Side-chain chemistry of a minibinder against a DUF721 domain-containing protein

The binding site on the DUF721 domain-containing protein from Bacteroidota posed a problem of mixed chemistry. Its helices placed aromatic and aliphatic side chains beside charges of both signs, while the adjoining strands offered tyrosine, amides and arginines. A binder had to cover the nonpolar surface without leaving buried polar groups unpartnered.

Target sequence: MQKKNSQPISKAMSDFFSANSELKMKLAEYRAVNGWNEVLGEGVSKYTRNVYFRRNILYVQLSSAVLRAELLMNKKGLIDKINEYAESPVVKDIVLR

Starting sequence of the 68-residue minibinder: SDRARRRERRRLDREIVSLADQMNAVMDQILAEAASARADGARIGRLLRRYLRLDRRSDRAADAFDAA

Structure prediction before any mutation:
Amino acid sequence: MQKKNSQPISKAMSDFFSANSELKMKLAEYRAVNGWNEVLGEGVSKYTRNVYFRRNILYVQLSSAVLRAELLMNKKGLIDKINEYAESPVVKDIVLR
Amino acid sequence: SDRARRRERRRLDREIVSLADQMNAVMDQILAEAASARADGARIGRLLRRYLRLDRRSDRAADAFDAA
Repeated sequence: MQKKNSQPISKAMSDFFSANSELKMKLAEYRAVNGWNEVLGEGVSKYTRNVYFRRNILYVQLSSAVLRAELLMNKKGLIDKINEYAESPVVKDIVLR
Repeated sequence: SDRARRRERRRLDREIVSLADQMNAVMDQILAEAASARADGARIGRLLRRYLRLDRRSDRAADAFDAA
């Protein structure tokens, strides 16, 4: 299909978002939510029940207590990776449930 | 009662998941429109307003989940 496409025109996207600060902010939050699955890979995403963002905190419900415990051991690293993906320091904490 | 609280939390969890899916779909549409050769700012504005409405519903559901 012809959907190749978000890549060649990212400048138009960038220009539009820089002109709309609320949209830019919400895009960063959207990227943080999607970043959980994108950054941590399928091994984590298949145990992730939901992810939502509220007031600079990423809330994640995991279906594996073992995975939750493992991820808690490096919460700071998780935050850094998610914020790098979001291209903004939008996440200040992660709550694993 | 504890049973009522657990049922309310499960209802809210399902709502949060549903809202998250809807919000992702709307943002995907915003990004697709912004990437098009003839991006329509008015359409993006309408989509953003829909996104923000879903975001407020999600925030209220999360507050209710924490309170339950």

All structures and binding effects described here were computed rather than measured, and may be mistaken. The binder lay across the site with two helices. Each design was made from, and compared with, the current lead, initially the starting sequence, and its mutations were carried forward only if it took the lead.

The mutation p.Asp55Ile was predicted to render the binder far less potent at binding the target. Asp55, in the binder's second helix, had formed a salt bridge with target Lys26, whereas the isoleucine variant could not be placed reliably on the target. Loss of the charge pair was a plausible cause, though no new contacts could be examined.

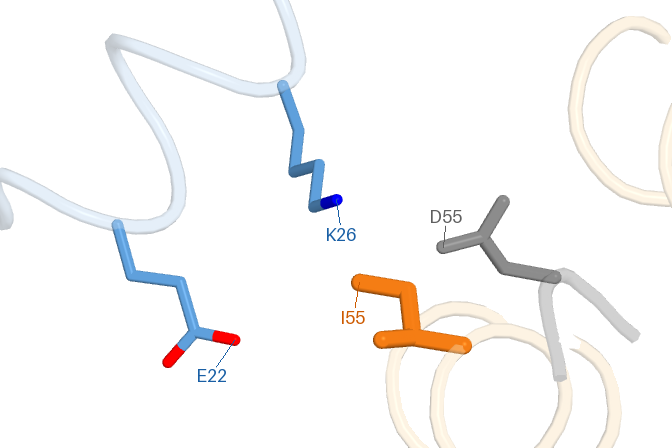
The p.Asp55Ile site, with the old side chain in gray, the new one in orange, and target Glu22 and Lys26 in blue. The close-ups each come from a single predicted structure, whose polar contacts are dashed; the description keeps to bonds found in a majority of the models.

Adding p.Asp13Asn + p.Ala34Met was expected to leave binding about the same. In the binder's first helix, Asp13 had hydrogen-bonded to target Asn50, and Ala34 had rested against target Phe17. The new asparagine only grazed target Gln61, and the methionine brushed target Phe16 and Leu23. The mutations might each have been neutral or might have offset one another.

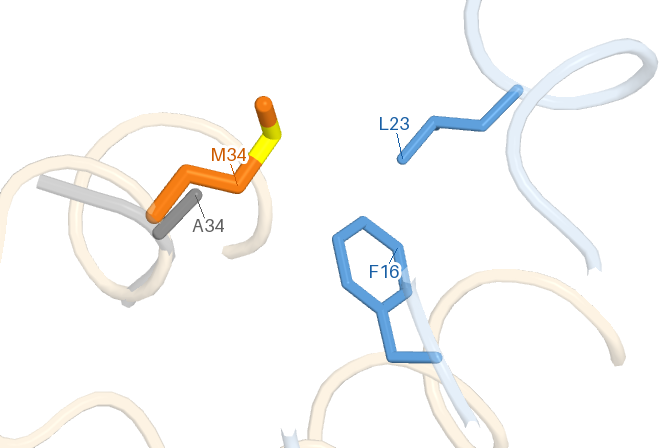
The p.Ala34Met site beside target Phe16 and Leu23, with the old binder superposed on the new pose.

Variant p.Leu52Glu was classed by prediction as affinity-lowering. Binder Leu52 had lain against target Glu22 and Lys26, whose side chains offer hydrocarbon beneath their charged tips. Glutamate brought a negative charge close to target Glu22, and binder Ile30 lost its contact with target Leu23. Repulsion and poorer packing probably both contributed.

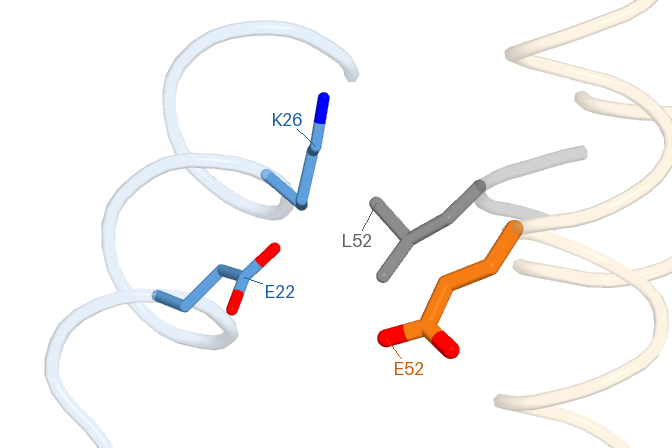
The p.Leu52Glu site with target Glu22 and Lys26.

For the p.Asp13His variant, the computed strength of binding grew greatly, and this design became the current lead. Histidine exchanged the hydrogen bond to target Asn50 for light contacts with target Asn50, Tyr52, Gln61 and Arg97. Elsewhere, binder Met27 gained packing against target Leu23, as did binder Asp28 against target Tyr30. A largely neutral ring may have suited this strand surface better than a carboxylate, which is costly to strip of water, although such light contacts hardly explained the size of the gain.

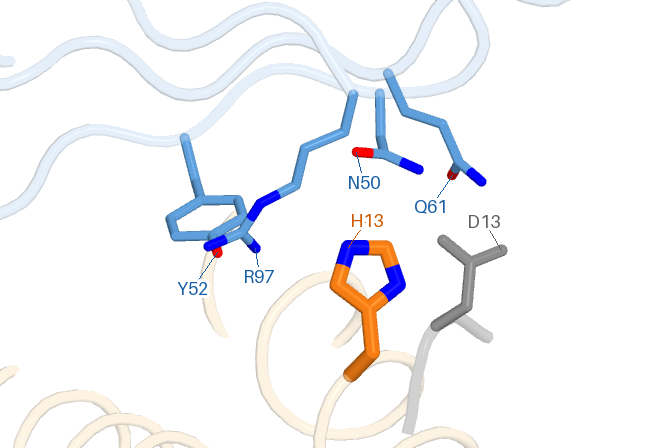
The p.Asp13His site among target Asn50, Tyr52, Gln61 and Arg97.

For the p.Asp55Ile + p.Phe65Tyr variant, the modelled affinity declined steeply. Binder Ile55 lay against target Lys26 but could not replace the salt bridge, while either ring at binder position 65 merely skimmed target Arg97. Packing shifted elsewhere, with some gains, but binder Met27 parted from target Leu23 and Lys26. The earlier result for p.Asp55Ile alone pointed to that mutation as the likelier cause.

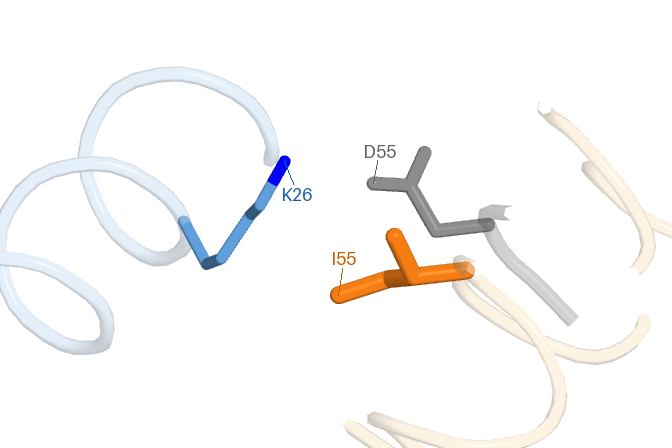
The p.Asp55Ile site with target Lys26.

The essential prediction for p.Ile16Met was a greatly weakened interaction with the target. Both side chains, on the binder's first helix, sat against target Tyr52, so the contacts did not account for the difference. Possibly the stiffer, branched isoleucine fitted the ring with less loss of freedom than flexible methionine.

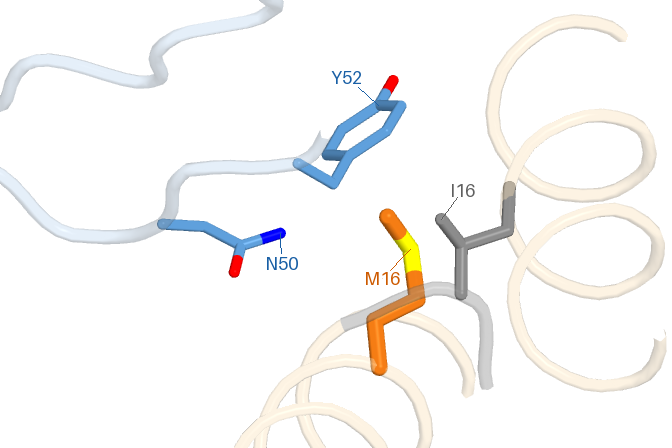
The p.Ile16Met site with target Asn50 and Tyr52.

Relative to the current lead, p.Asp59Pro was predicted to make the binder far less potent. Binder Asp59 had made only marginal contact with target Arg54, yet with proline no dependable bound arrangement emerged. Proline lacks the amide hydrogen needed for helical hydrogen bonding, and it probably distorted the second helix.

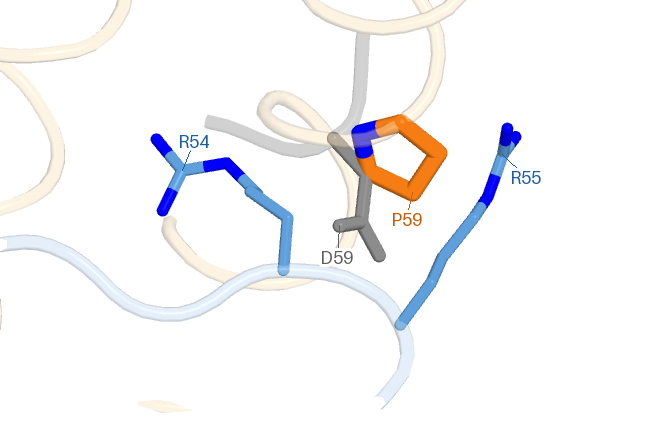
The p.Asp59Pro site with target Arg54 and Arg55.

Introducing p.Ile44Tyr was expected to make binding weaker. Binder Ile44 had nestled against target Phe16, whereas tyrosine made only glancing contact with target Phe17 and Leu23. Binder Met27 and Leu48 both lost target Leu23, binder Leu52 lost target Lys26, and binder Asp55 approached the like charge of target Glu29. The bulky, polar-tipped ring appeared to unsettle this nonpolar cluster.

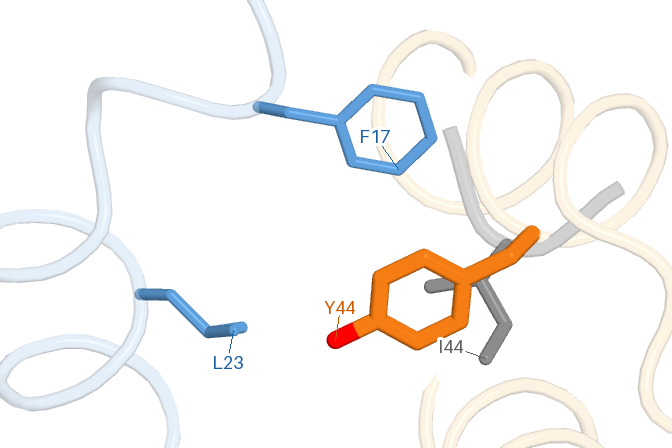
The p.Ile44Tyr site beside target Phe17 and Leu23, with the old binder superposed on the new pose.

Variant p.Asn24Ile was modelled as affinity-preserving. Asn24, in the binder's first helix, had leaned on target Tyr30, and isoleucine kept that contact while also reaching target Val33. The added nonpolar contact brought no evident advantage, and asparagine was retained.

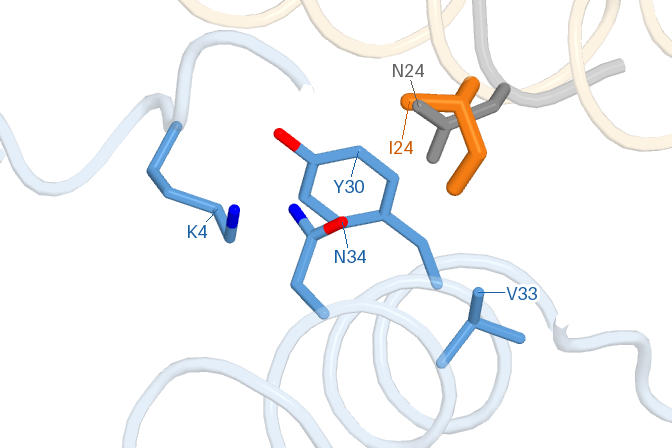
The p.Asn24Ile site with target Lys4, Tyr30, Val33 and Asn34.

For the p.Asn24Leu variant, the predicted strength of binding persisted at about the same level. Leucine likewise added target Val33 to the existing contact with target Tyr30. Agreement between two differently branched side chains suggested that hydrophobicity at this position was not limiting.

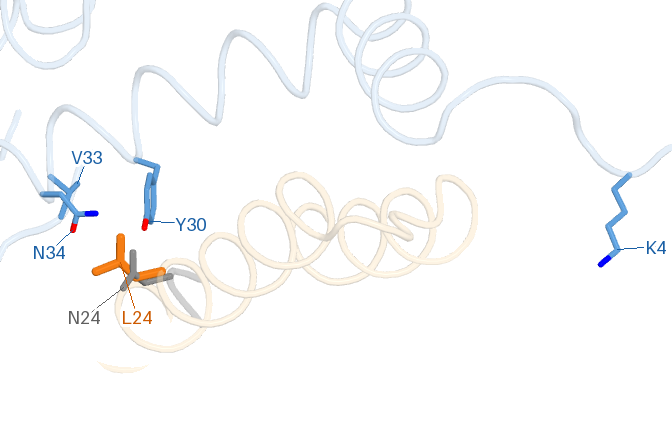
The p.Asn24Leu site with target Lys4, Tyr30, Val33 and Asn34.

With p.Asp28Ala + p.Phe65Tyr, the computed affinity declined. Binder Asp28 had both hydrogen-bonded to and packed against target Tyr30, which the short alanine scarcely reached. Binder position 65 stayed in faint contact with target Arg97. The lost hydrogen bond offered the readiest explanation, but neither mutation was examined alone.

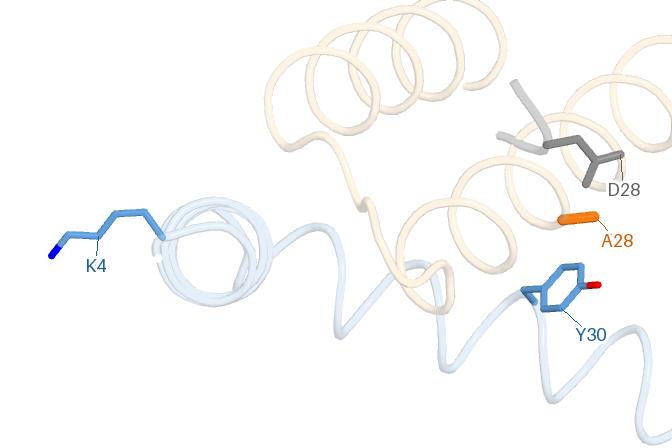
The p.Asp28Ala site with target Lys4 and Tyr30.

The main point about p.Ala4Glu was that it left the predicted interaction essentially alone. Neither side chain, near the binder's amino terminus, engaged the target consistently, so the added charge presumably lay too far away to matter.

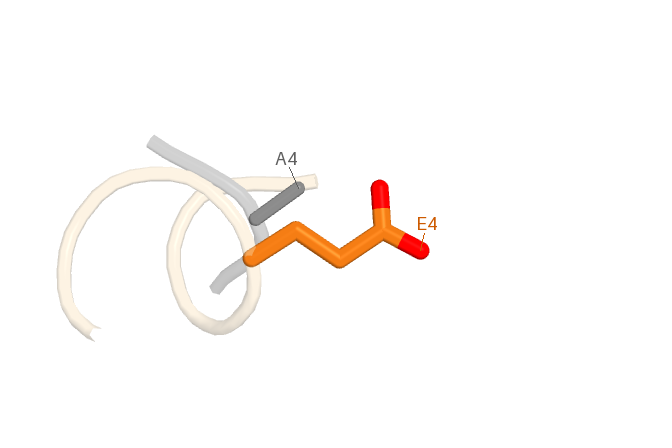
The p.Ala4Glu site, with no target residue near enough to be drawn.

The mutation p.Ala62Gly rendered the binder more potent in the predictions, and it joined His13 in the current lead. Binder Ala62 had pressed against target Arg54, whereas glycine hardly met it, and binder Asp59 gained a salt bridge with target Arg55. Although glycine usually destabilizes a helix, removing the methyl group may have let this acidic stretch settle better against the target's arginines.

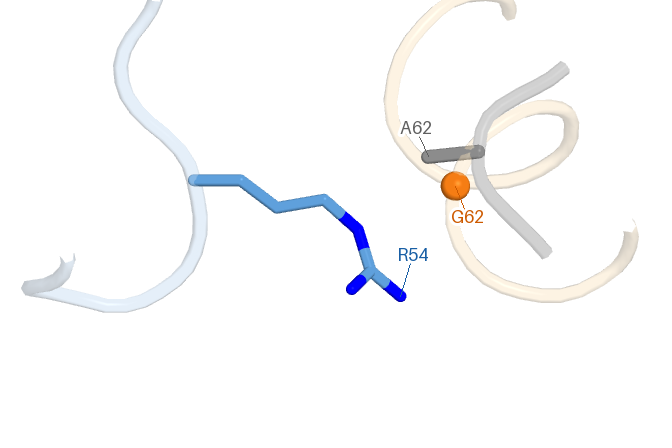
The p.Ala62Gly site with target Arg54.

Adding p.Asn24Gln was expected to make binding no different. The longer amide kept the contact with target Tyr30, reached target Val33 and hydrogen-bonded to target Asn34, while binder Ala20 gained packing against target Tyr52. The new hydrogen bond may only have repaid those surrendered to water.

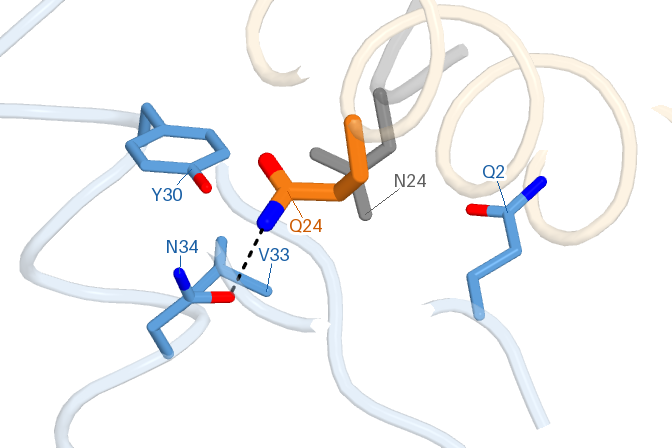
The p.Asn24Gln site with target Gln2, Tyr30, Val33 and Asn34.

Variant p.Tyr51Trp was predicted to be strongly affinity-lowering. Either ring, on the binder's second helix, lay against target Lys26. With tryptophan, however, binder Met27 lost target Leu23 and Lys26, and binder Ile30 also lost target Leu23, although binder Leu48 gained target Phe16. The larger indole may have kept its own contact by displacing its neighbours on the first helix.

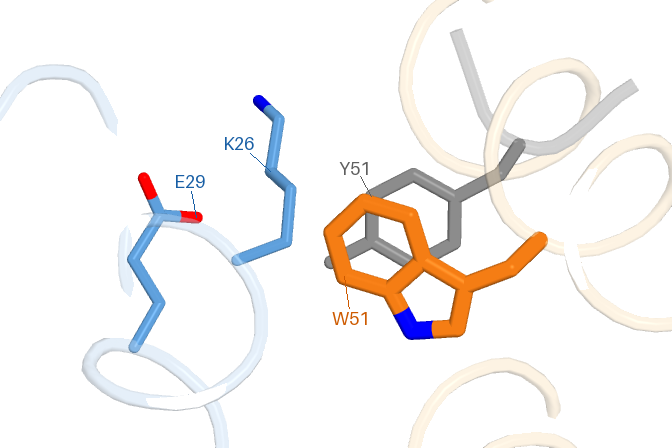
The p.Tyr51Trp site with target Lys26 and Glu29.

For the p.His13Tyr variant, the modelled strength of binding persisted, and histidine stayed in the current lead. Where binder His13 had made only light contacts across the strands, tyrosine hydrogen-bonded to target Asn50 and packed against target Tyr52 and Arg97. The similar outcomes were consistent with a preference for a ring here, with little dependence on its exact contacts.

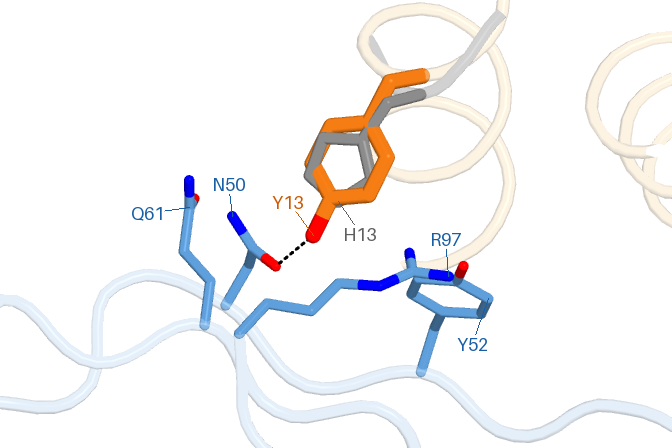
The p.His13Tyr site among target Asn50, Tyr52, Gln61 and Arg97.

For the p.Ala20Gln + p.Asp55Glu variant, the predicted affinity improved, and both mutations entered the current lead. Binder Ala20 had scarcely reached target Val51 and Tyr52, whereas glutamine lay against target Val33 and Tyr52 and hydrogen-bonded to the backbone of target Phe53. Binder Glu55 kept the salt bridge to target Lys26 and added packing against it, while remaining near the like charge of target Glu29. Against this, binder Met27 lost target Leu23, and binder Asp59 traded its salt bridges with target Arg54 and Arg55 for packing against the latter. Longer reach may have helped at either mutated position, but the credit could not be divided.

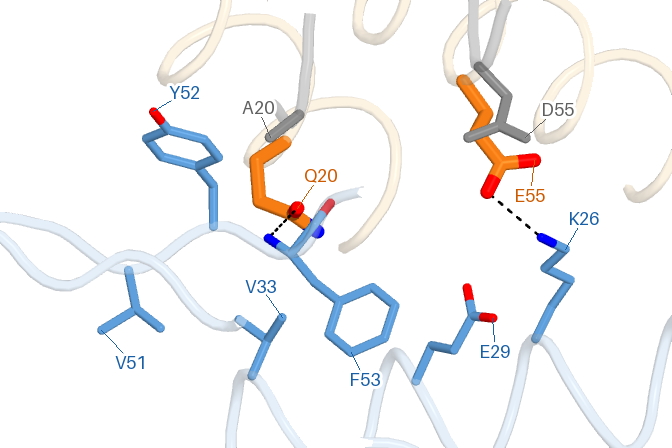
The p.Ala20Gln + p.Asp55Glu sites with target Lys26, Glu29, Val33, Val51, Tyr52 and Phe53.

The finding for p.Arg38Glu was that the computed interaction remained much as before. Neither residue, in the loop between the binder's helices, held a lasting contact with the target, which probably explained why a charge reversal was tolerated. The mutation was not kept.

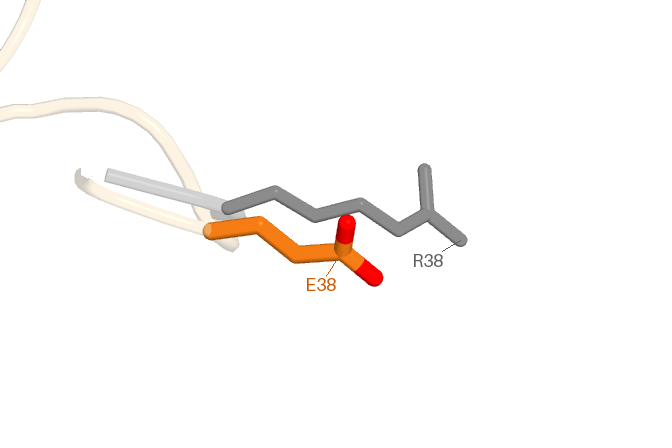
The p.Arg38Glu site, with the old binder superposed on the new pose and no target residue near enough to be drawn.

The best design overall carried p.Asp13His + p.Ala20Gln + p.Asp55Glu + p.Ala62Gly. It was predicted to bind far better than the starting sequence, and its interface was modelled with confidence.

Final sequence: SDRARRRERRRLHREIVSLQDQMNAVMDQILAEAASARADGARIGRLLRRYLRLERRSDRAGDAFDAA

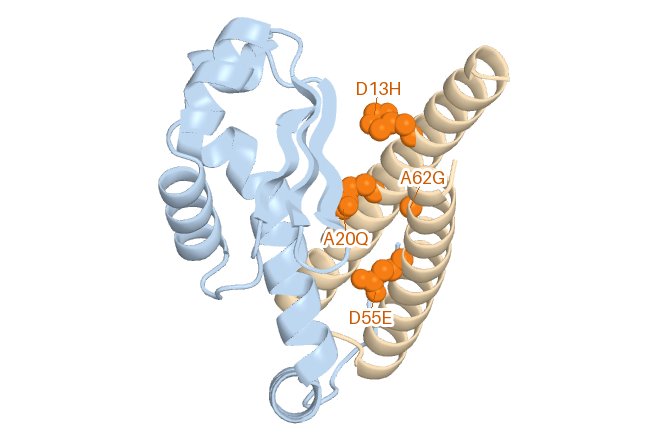
The whole final complex, with the target in pale blue, the binder in pale orange and the side chains that differ from the start as orange spheres.

Taken together, the predictions favored a closely fitted, largely nonpolar face against the target's helices. Binder Met27, Ile30, Leu31, Ala34, Ile44 and Leu48 covered the patch around target Phe16, Phe17, Leu23, Leu27 and Tyr30, though most were never varied. Around target Lys26, they favored an acidic side chain at binder position 55, flanked by Tyr51 and Leu52. Less certainly, they favored a hydrogen-bonding partner for target Tyr30 at binder position 28.

Along the target's strands, the predictions favored a binder with histidine or tyrosine at position 13, isoleucine at 16, and glutamine at 20, the last examined only alongside Glu55. Glycine was preferred at binder position 62, among the aspartates at 59, 63 and 66 that faced target Arg54 and Arg55. Binder positions 4, 24 and 38 tolerated the changes tried without benefit. The changes to avoid, on these predictions, were removing the binder's charge at 55, an acid at 52, larger rings at 44 or 51, methionine at 16, and proline within the second helix.